The target is a bacterial acetyltransferase (GNAT) family protein.

Target sequence: MHTSSQRGAYRISTDPQQLDLAAVHAYLAQSYWSPGVARERVERAAANSLCFGLFHGAQQVGFARVVTDKTTFAYLADVYILEAYRGQGLSKWLMQTILAHPDLQGLRRFMLATRDAHSLYAQFGFTALANPGRLMEMHRPAA

Starting minibinder: REFVPEIIAPFLKDAKTEAELEVAIRDFYATDDPEGSSKKYPLTDAELKDIVRRLYENGYAKHLQ

Structure prediction before any mutation:
């Protein structure tokens, strides 16, 4: 079932039908981590993830996407709050809502990558990797 | 910036004094950027006093001295 949470005029929802994927794509395509990403890739990723939309009235003002098997592992991706809405606690509330989600309990590992937001995520228990040499990647640069 | 007491109040429940409350409020706003930009969100003393007053007016943190 989809979850919904409200604080004041703001709402967080996991209902895919409420997502404004055009807005999500517009933001992600200009982000430092996915510049120029194609719309169809954003849509396909969202359809295969647990997504959180954050809304102010009818406007989507934030987003997060969790890649997960809902049992052992999650990877937090594409977190954003529109710039005009930052500094108000919305990213902390979004993180609180993600970590409280019933399908994300009991995971052995919850990972993310961030360029500059370590102090935010550390407040929620994320740390540097204890053994970074145990992780390997196949990196494919964007085309 | 919009103040929405319902967003911040759950993060402040562990403060046991008004001094702890003020520290928690400053930390709350200082670290609330998911991209970690160089832009800081510091509160002035006047803004902090206003937030504390509005928390009390909205029924939050009234157990503090």
């Amino acid at each position: 079932m989809h979850t919904s949470s409200q604080r004041g005029a703001y709402r967080i929802s996991t209902d895919p039908q409420q997502l404004d994927l055009a807005a999500v794509h517009a933001y992600l395509a200009q982000s430092y981590w996915s510049p120029g990403v194609a719309r169809e890739r954003v849509e396909r990723a969202a359809a295969n993830s647990l997504c959180f939309g954050l809304f102010h009235g009818a406007q989507q003002v934030g987003f997060a996407r969790v890649v997960t098997d809902k049992t052992t592992f999650a990877y937090l991706a594409d977190v954003y709050i529109l710039e005009a809405y930052r500094g108000q606690g919305l990213s902390k509330w979004l993180m609180q809502t993600i970590l409280a989600h019933p399908d994300l309990q009991g995971l052995r590992r919850f990972m993310l990558a961030t360029r500059d937001a370590h102090s935010l995520y550390a407040q929620f228990g994320f740390t540097a990797l204890a053994n970074p040499g145990r992780l390997m990647e196949m990196h494919r640069p964007a085309a | 910036r919009e103040f929405v007491p319902e967003i911040i109040a759950p993060f402040l429940k562990d403060a046991k004094t008004e001094a702890e409350l003020e520290v928690a409020i400053r930390d709350f706003y200082a670290t609330d950027d998911p991209e970690g930009s160089s832009k800081k969100y510091p509160l002035t003393d006047a803004e902090l006093k206003d937030i504390v007053r509005r928390l009390y007016e909205n029924g939050y943190a009234k157990h503090l001295q």

All structures and binding changes here are computed rather than measured, and reflect how a structure prediction model rates each variant's interface.

## Trial 1: E6M

E6M ranks worse than the starting design, which remains the incumbent. The binder's E6, in its first helix, lies against the target's R7. With methionine there, the model cannot place the binder reliably, so there are no new contacts to read. Methionine is long but uncharged, and a negative charge beside the arginine may be useful even without a salt bridge.

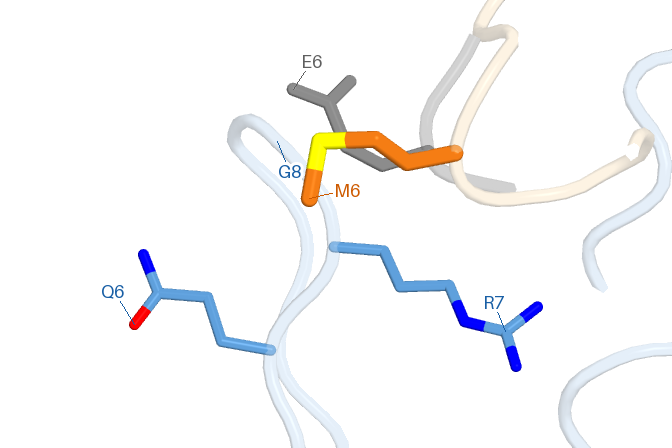
E6M near target Q6, R7 and G8, with the old side chain gray, the new one orange and the target's residues blue. Only one of the repeated predictions is pictured each time, with dashes for its possible hydrogen bonds; the discussion ignores those that don't recur across predictions.

## Trial 2: D32E/P34A/E35K

With D32E/P34A/E35K, predicted affinity is lower, and the incumbent stays. All three positions lie in the loop after the binder's second helix. D32 hydrogen-bonds to the target's backbone from G87 through K92 and to the S91 side chain. This stretch runs from a loop into the start of a helix, where exposed backbone NH groups typically welcome a carboxylate. The binder's P34 rests against target V79, Y80, I81 and S91, while its E35 hydrogen-bonds to target Y27, touches W33 and forms a salt bridge with R86.

The variant's placement is uncertain. A longer acid, the loss of a rigid ring and a reversed charge could each do harm, and this trial cannot separate them.

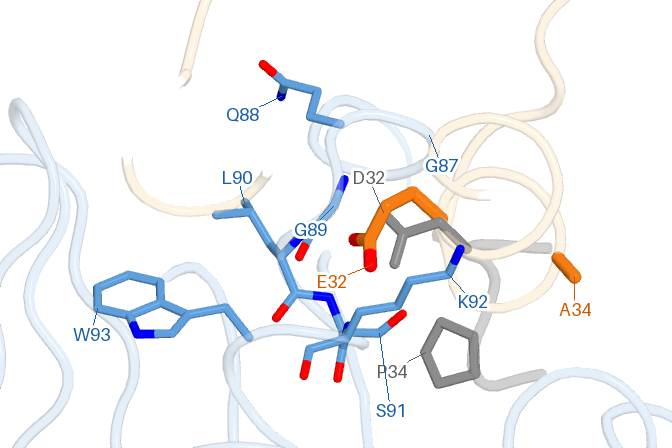
D32E and P34A near target G87 through W93, with the variant laid onto the earlier design's pose.

## Trial 3: I7V

I7V ranks worse and is set aside. From the first helix, the binder's I7 nestles against target R7, Y10, G89 and W93, and its backbone hydrogen-bonds to R7. Valine is only one carbon smaller, yet the model finds no dependable binding arrangement. The extra reach of isoleucine probably helps fill this partly aromatic patch.

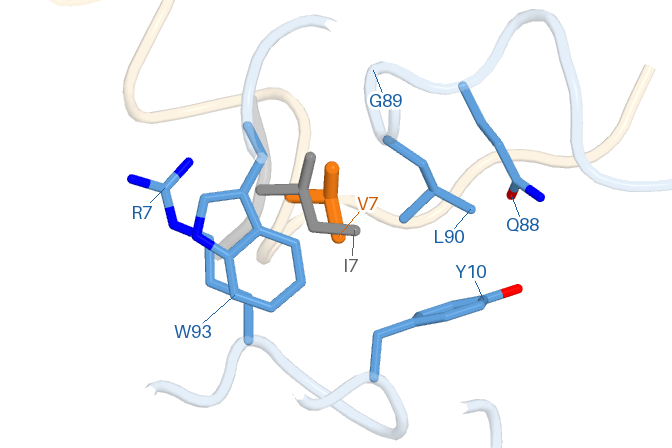
I7V among target R7, Y10, G89 and W93.

## Trial 4: S38D

S38D ranks better and becomes the incumbent. Neither serine nor aspartate at this loop position keeps a consistent contact with the target. Elsewhere, the backbone of binder E35 gains a hydrogen bond to target Y32, while binder E2 loses its bond to target Y10 and binder Y29 moves off G87. Aspartate might influence the loop's shape, but the contacts do not explain the gain.

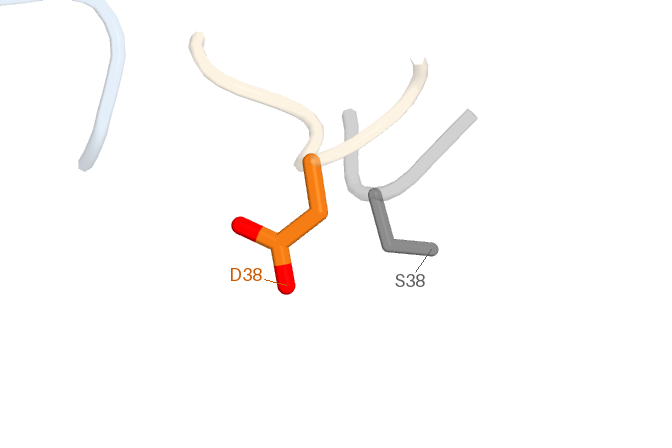
S38D, with no target residue close enough to be drawn.

## Trial 5: K39L

Predicted affinity is lower for K39L, so the S38D design stands. The binder's loop residue K39 forms a salt bridge with target E83. Leucine cannot pair with a carboxylate, and the variant has no trustworthy placement. Losing the charge pair is the simplest interpretation.

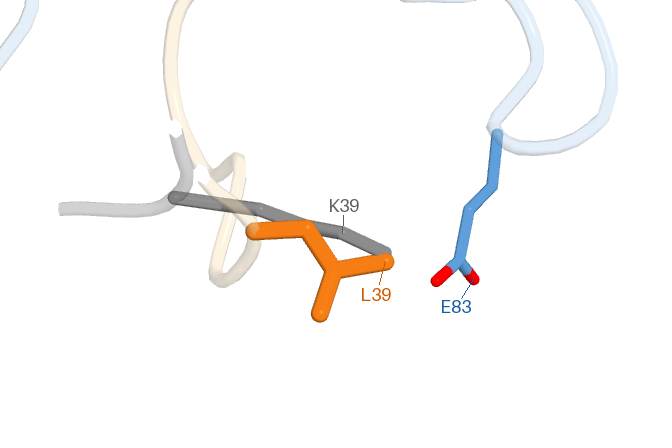
K39L beside target E83.

## Trial 6: E6K/D32E/E35H

E6K/D32E/E35H ranks far worse, leaving the incumbent in place. The model cannot settle on a complex, so any explanation rests on the old contacts. Lysine at binder position 6 would bring a positive charge next to target R7. Glutamate at 32 lengthens the side chain fitted to the target's backbone around G87 to S91. Histidine at 35 gives up the acid that pairs with target R86. None can be blamed individually.

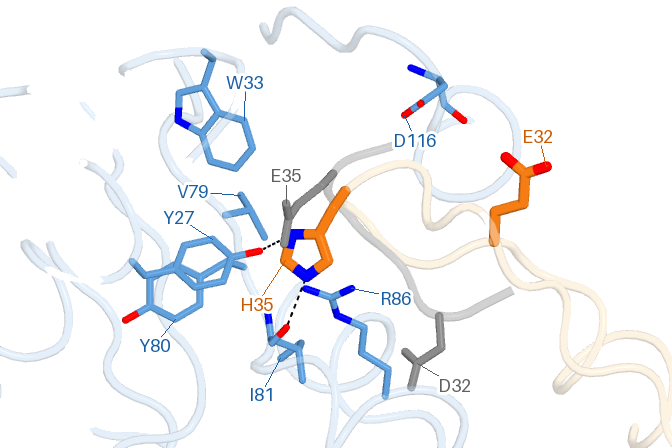
E35H and D32E, with target Y27, W33, V79 and R86 among the residues drawn.

## Trial 7: Y29F

The Y29F variant ranks worse and is dropped. Y29, in the binder's second helix, leans on target Q88. Phenylalanine keeps the ring and removes only the hydroxyl, yet the binder's position becomes uncertain. That hydroxyl has no evident hydrogen bond to the target, so the contacts leave this result unexplained.

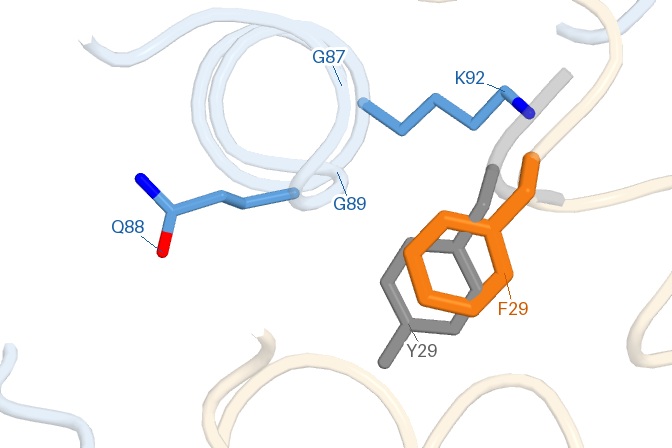
Y29F near target G87, Q88, G89 and K92.

## Trial 8: A15V/E35Q

A15V/E35Q raises predicted affinity, and both mutations join S38D in the incumbent. Binder position 15, in the loop after the first helix, makes no lasting target contact as either residue. At 35, glutamine gives up the salt bridge to target R86 and the hydrogen bonds to Y27 and Y32. It instead lies against Y32 and W33 and hydrogen-bonds to the backbone of V79.

An amide can donate a hydrogen bond to a backbone carbonyl, which a charged carboxylate cannot, and it is easier to bury beside aromatic rings. That may contribute, although A15V could also matter. The design evidently can do without this salt bridge.

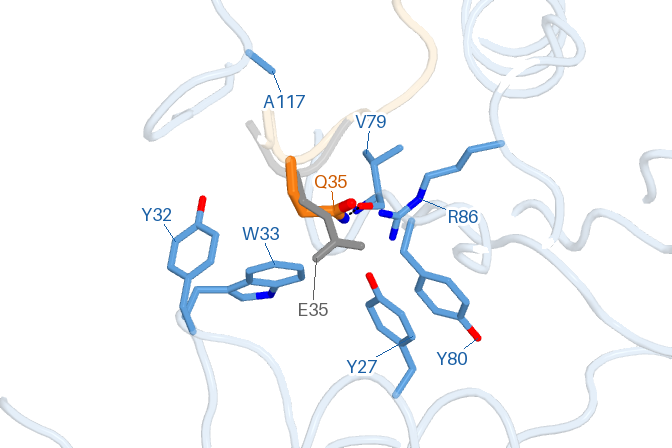
E35Q among target Y27, Y32, W33, V79 and R86.

## Trial 9: Q35G

Q35G ranks better still and is carried forward. Removing the binder's glutamine side chain removes its contacts with target W33 and V79, leaving a bond from the glycine backbone to Y32. Binder R1 now touches target G87, while binder D27 loses its backbone bond to K92 and D32 loses its bond to L90.

Those glutamine contacts are therefore dispensable here. Glycine may let the loop relax, but the contacts alone do not account for the improvement.

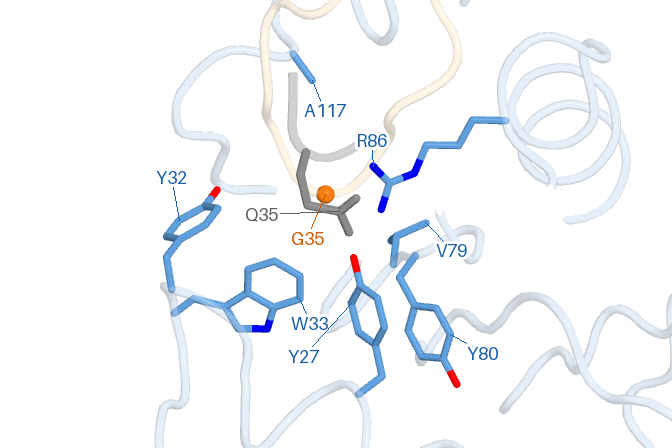
Q35G near target Y27, Y32, W33 and V79.

## Trial 10: D32E/G36I

For D32E/G36I, predicted affinity is far lower, and neither mutation is kept. The binder's E32 still bonds to the backbone of target G87, G89 and S91 and to the S91 side chain, but loses the bond to Q88 and the contact with R86. At binder position 36, glycine's backbone-to-backbone hydrogen bond with target D116 disappears, and isoleucine only grazes W33 and R115. Binder E2, T31 and P34 also lose contacts, though Y29 regains G87.

The longer acid may shift the loop, or the branched isoleucine may resist a conformation that glycine allows. Either could be responsible.

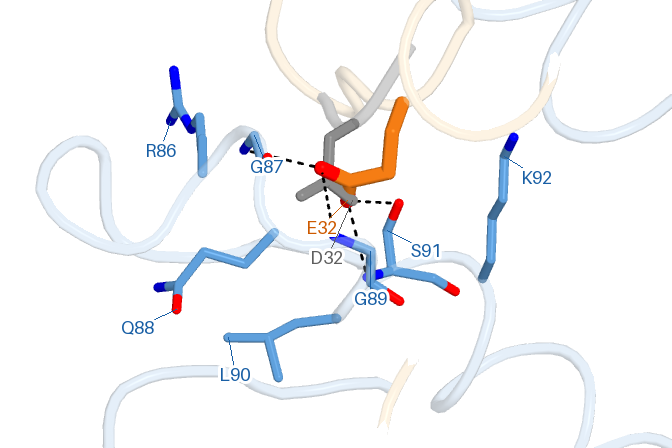
D32E against target R86 through K92.

## Trial 11: F11L

F11L ranks far worse, and the incumbent keeps its phenylalanine. F11 projects from the binder's first helix onto target K92, W93, Q96 and F124. Leucine merely brushes Q96, and a new contact between binder E2 and target Y10 does not compensate. Both side chains are hydrophobic, so the size and flat face of the ring are probably what this patch rewards.

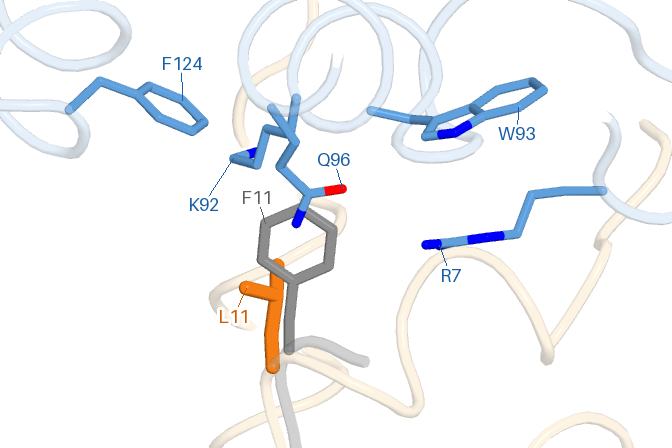
F11L facing target K92, W93, Q96 and F124.

## Trial 12: A61V

With A61V the design ranks better, giving a new incumbent that carries A15V/E35G/S38D/A61V. Position 61, near the binder's C-terminus, has no persistent target contact before or after. Binder D32 recovers its bond to the backbone of target L90, and binder E2 loses its backbone bond to Q88. Any effect is presumably indirect, and the contacts offer no clear cause.

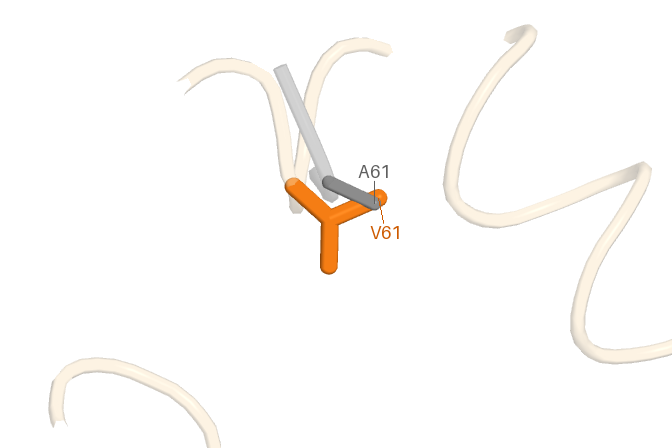
A61V, with no target residue near enough to be shown.

## Trial 13: V4D/I25V/G35Q

V4D/I25V/G35Q ranks worse and is not adopted. Near the binder's N-terminus, V4 rests on target Y10, whereas D4 forms a salt bridge with R7. Meanwhile, binder E6 loses its contact with R7 and I7 loses its backbone bond to it, so the new charge pair may displace existing interactions. Position 25, in the second helix, has no regular target contact either way. Q35 again reaches target W33 and the V79 backbone.

Binder F11 and D32 gain contacts, but added contacts do not guarantee a better rank. Since G35Q reverses the favorable change of trial 9, the drop cannot be pinned on V4D alone.

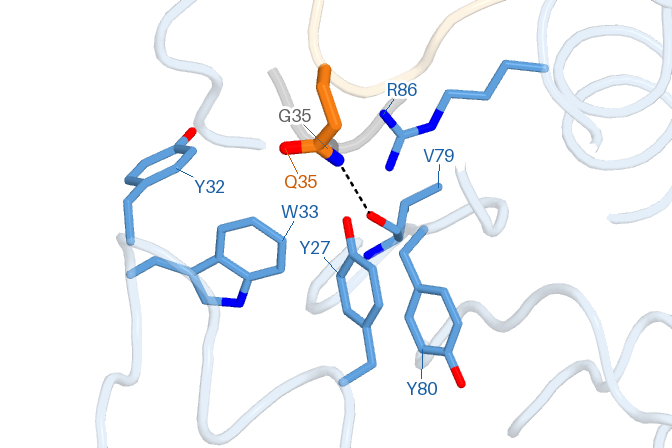
G35Q near target Y27, Y32, W33 and V79.

## Trial 14: D32Q

D32Q gives far lower predicted affinity, and the incumbent is unchanged. The binder's aspartate bonds to the target's backbone from G87 through S91, while glutamine only skims S91 and L120. The neighboring binder residue D33 shifts toward target G87 and I81 and loses its salt bridge with R86.

This mutation isolates position 32, changing both length and charge. Together with the poorer ranks of every variant containing D32E, it suggests that the site prefers a short, negatively charged side chain.

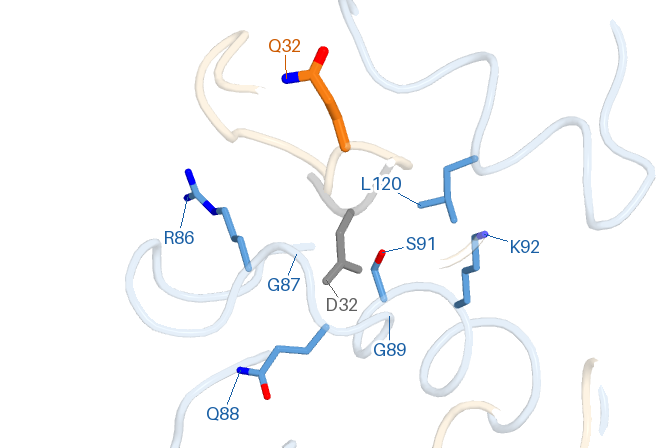
D32Q near target R86, G87, G89, S91 and L120.

## Trial 15: E2L/G36W

The pair E2L/G36W ranks far worse and is discarded. Binder E2 makes only glancing contact with target Y10, H56 and Q88, and leucine retains just a light touch on Q88. Tryptophan at binder position 36 lies against target W33 and forms a backbone hydrogen bond to R115, but glycine's bond to D116 is gone. As in trial 10, a bulky hydrophobic residue at 36 accompanies a large drop, though again a second mutation clouds the cause.

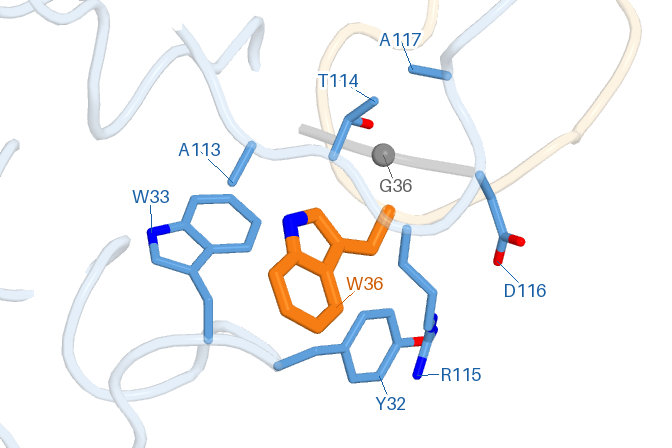
G36W near target Y32, W33, R115 and D116.

## Trial 16: D27E/G35Q/G36N

D27E/G35Q/G36N ranks better and takes over as the incumbent. Position 27, in the binder's second helix, barely reaches target K92 with either acid. Binder Q35 contacts target W33 and the V79 backbone, and now also hydrogen-bonds to Y27. Binder N36 sits against target D116, while the backbone bond to D116 passes to binder S37. D32 gains bonds to the backbone of target G87 and K92. In the first helix, binder I7, P10 and F11 lose contact with target Y10, R7 and W93, respectively.

Asparagine tolerates many of the backbone conformations that glycine does, so it may suit this loop better than isoleucine or tryptophan. No mutation can take sole credit, and the mixed results for Q35 suggest that its value depends on the rest of the design.

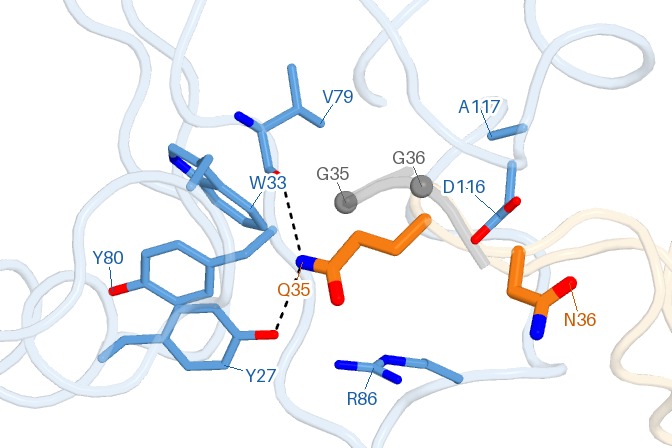
G35Q and G36N near target Y27, W33, V79 and D116.

## What the predictions favor

The best design overall comes from trial 16 and carries A15V/D27E/E35Q/G36N/S38D/A61V. It ranks far better than the start, and its interface is predicted with confidence.

Final sequence: REFVPEIIAPFLKDVKTEAELEVAIREFYATDDPQNSDKKYPLTDAELKDIVRRLYENGYVKHLQ

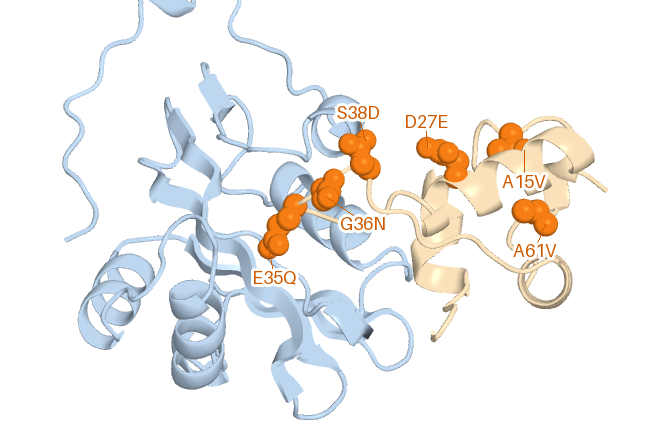
The whole final complex, with the target pale blue, the binder pale orange and the side chains that differ from the start as orange spheres.

The predictions favor a short acid at binder position 32, bonding to the target's backbone from G87 to K92, and a large aromatic ring at 11, against target K92, Q96 and F124. They also prefer isoleucine at 7 beside target W93, glutamate at 6 beside R7, tyrosine at 29 on Q88 and lysine at 39 paired with E83. The evidence for these four is less direct, because their replacements leave the binder's placement uncertain.

Binder position 35 accepts glycine or glutamine, depending on context, and 36 appears to suit glycine or asparagine near target D116. The modelled interface also includes binder F28 on target G89 and K92, D33 paired with R86, P34 on Y80 and I81, and S37 bonding to D116, A117, S119 and L120, though none of these is tested alone. S38D and A61V raise predicted affinity without any steady target contact.

The predictions argue against lengthening or neutralizing D32, shrinking I7 or F11, removing the charge at 6 or 39 and dropping the hydroxyl of Y29. More tentatively, they also disfavor a bulky hydrophobic side chain at 36.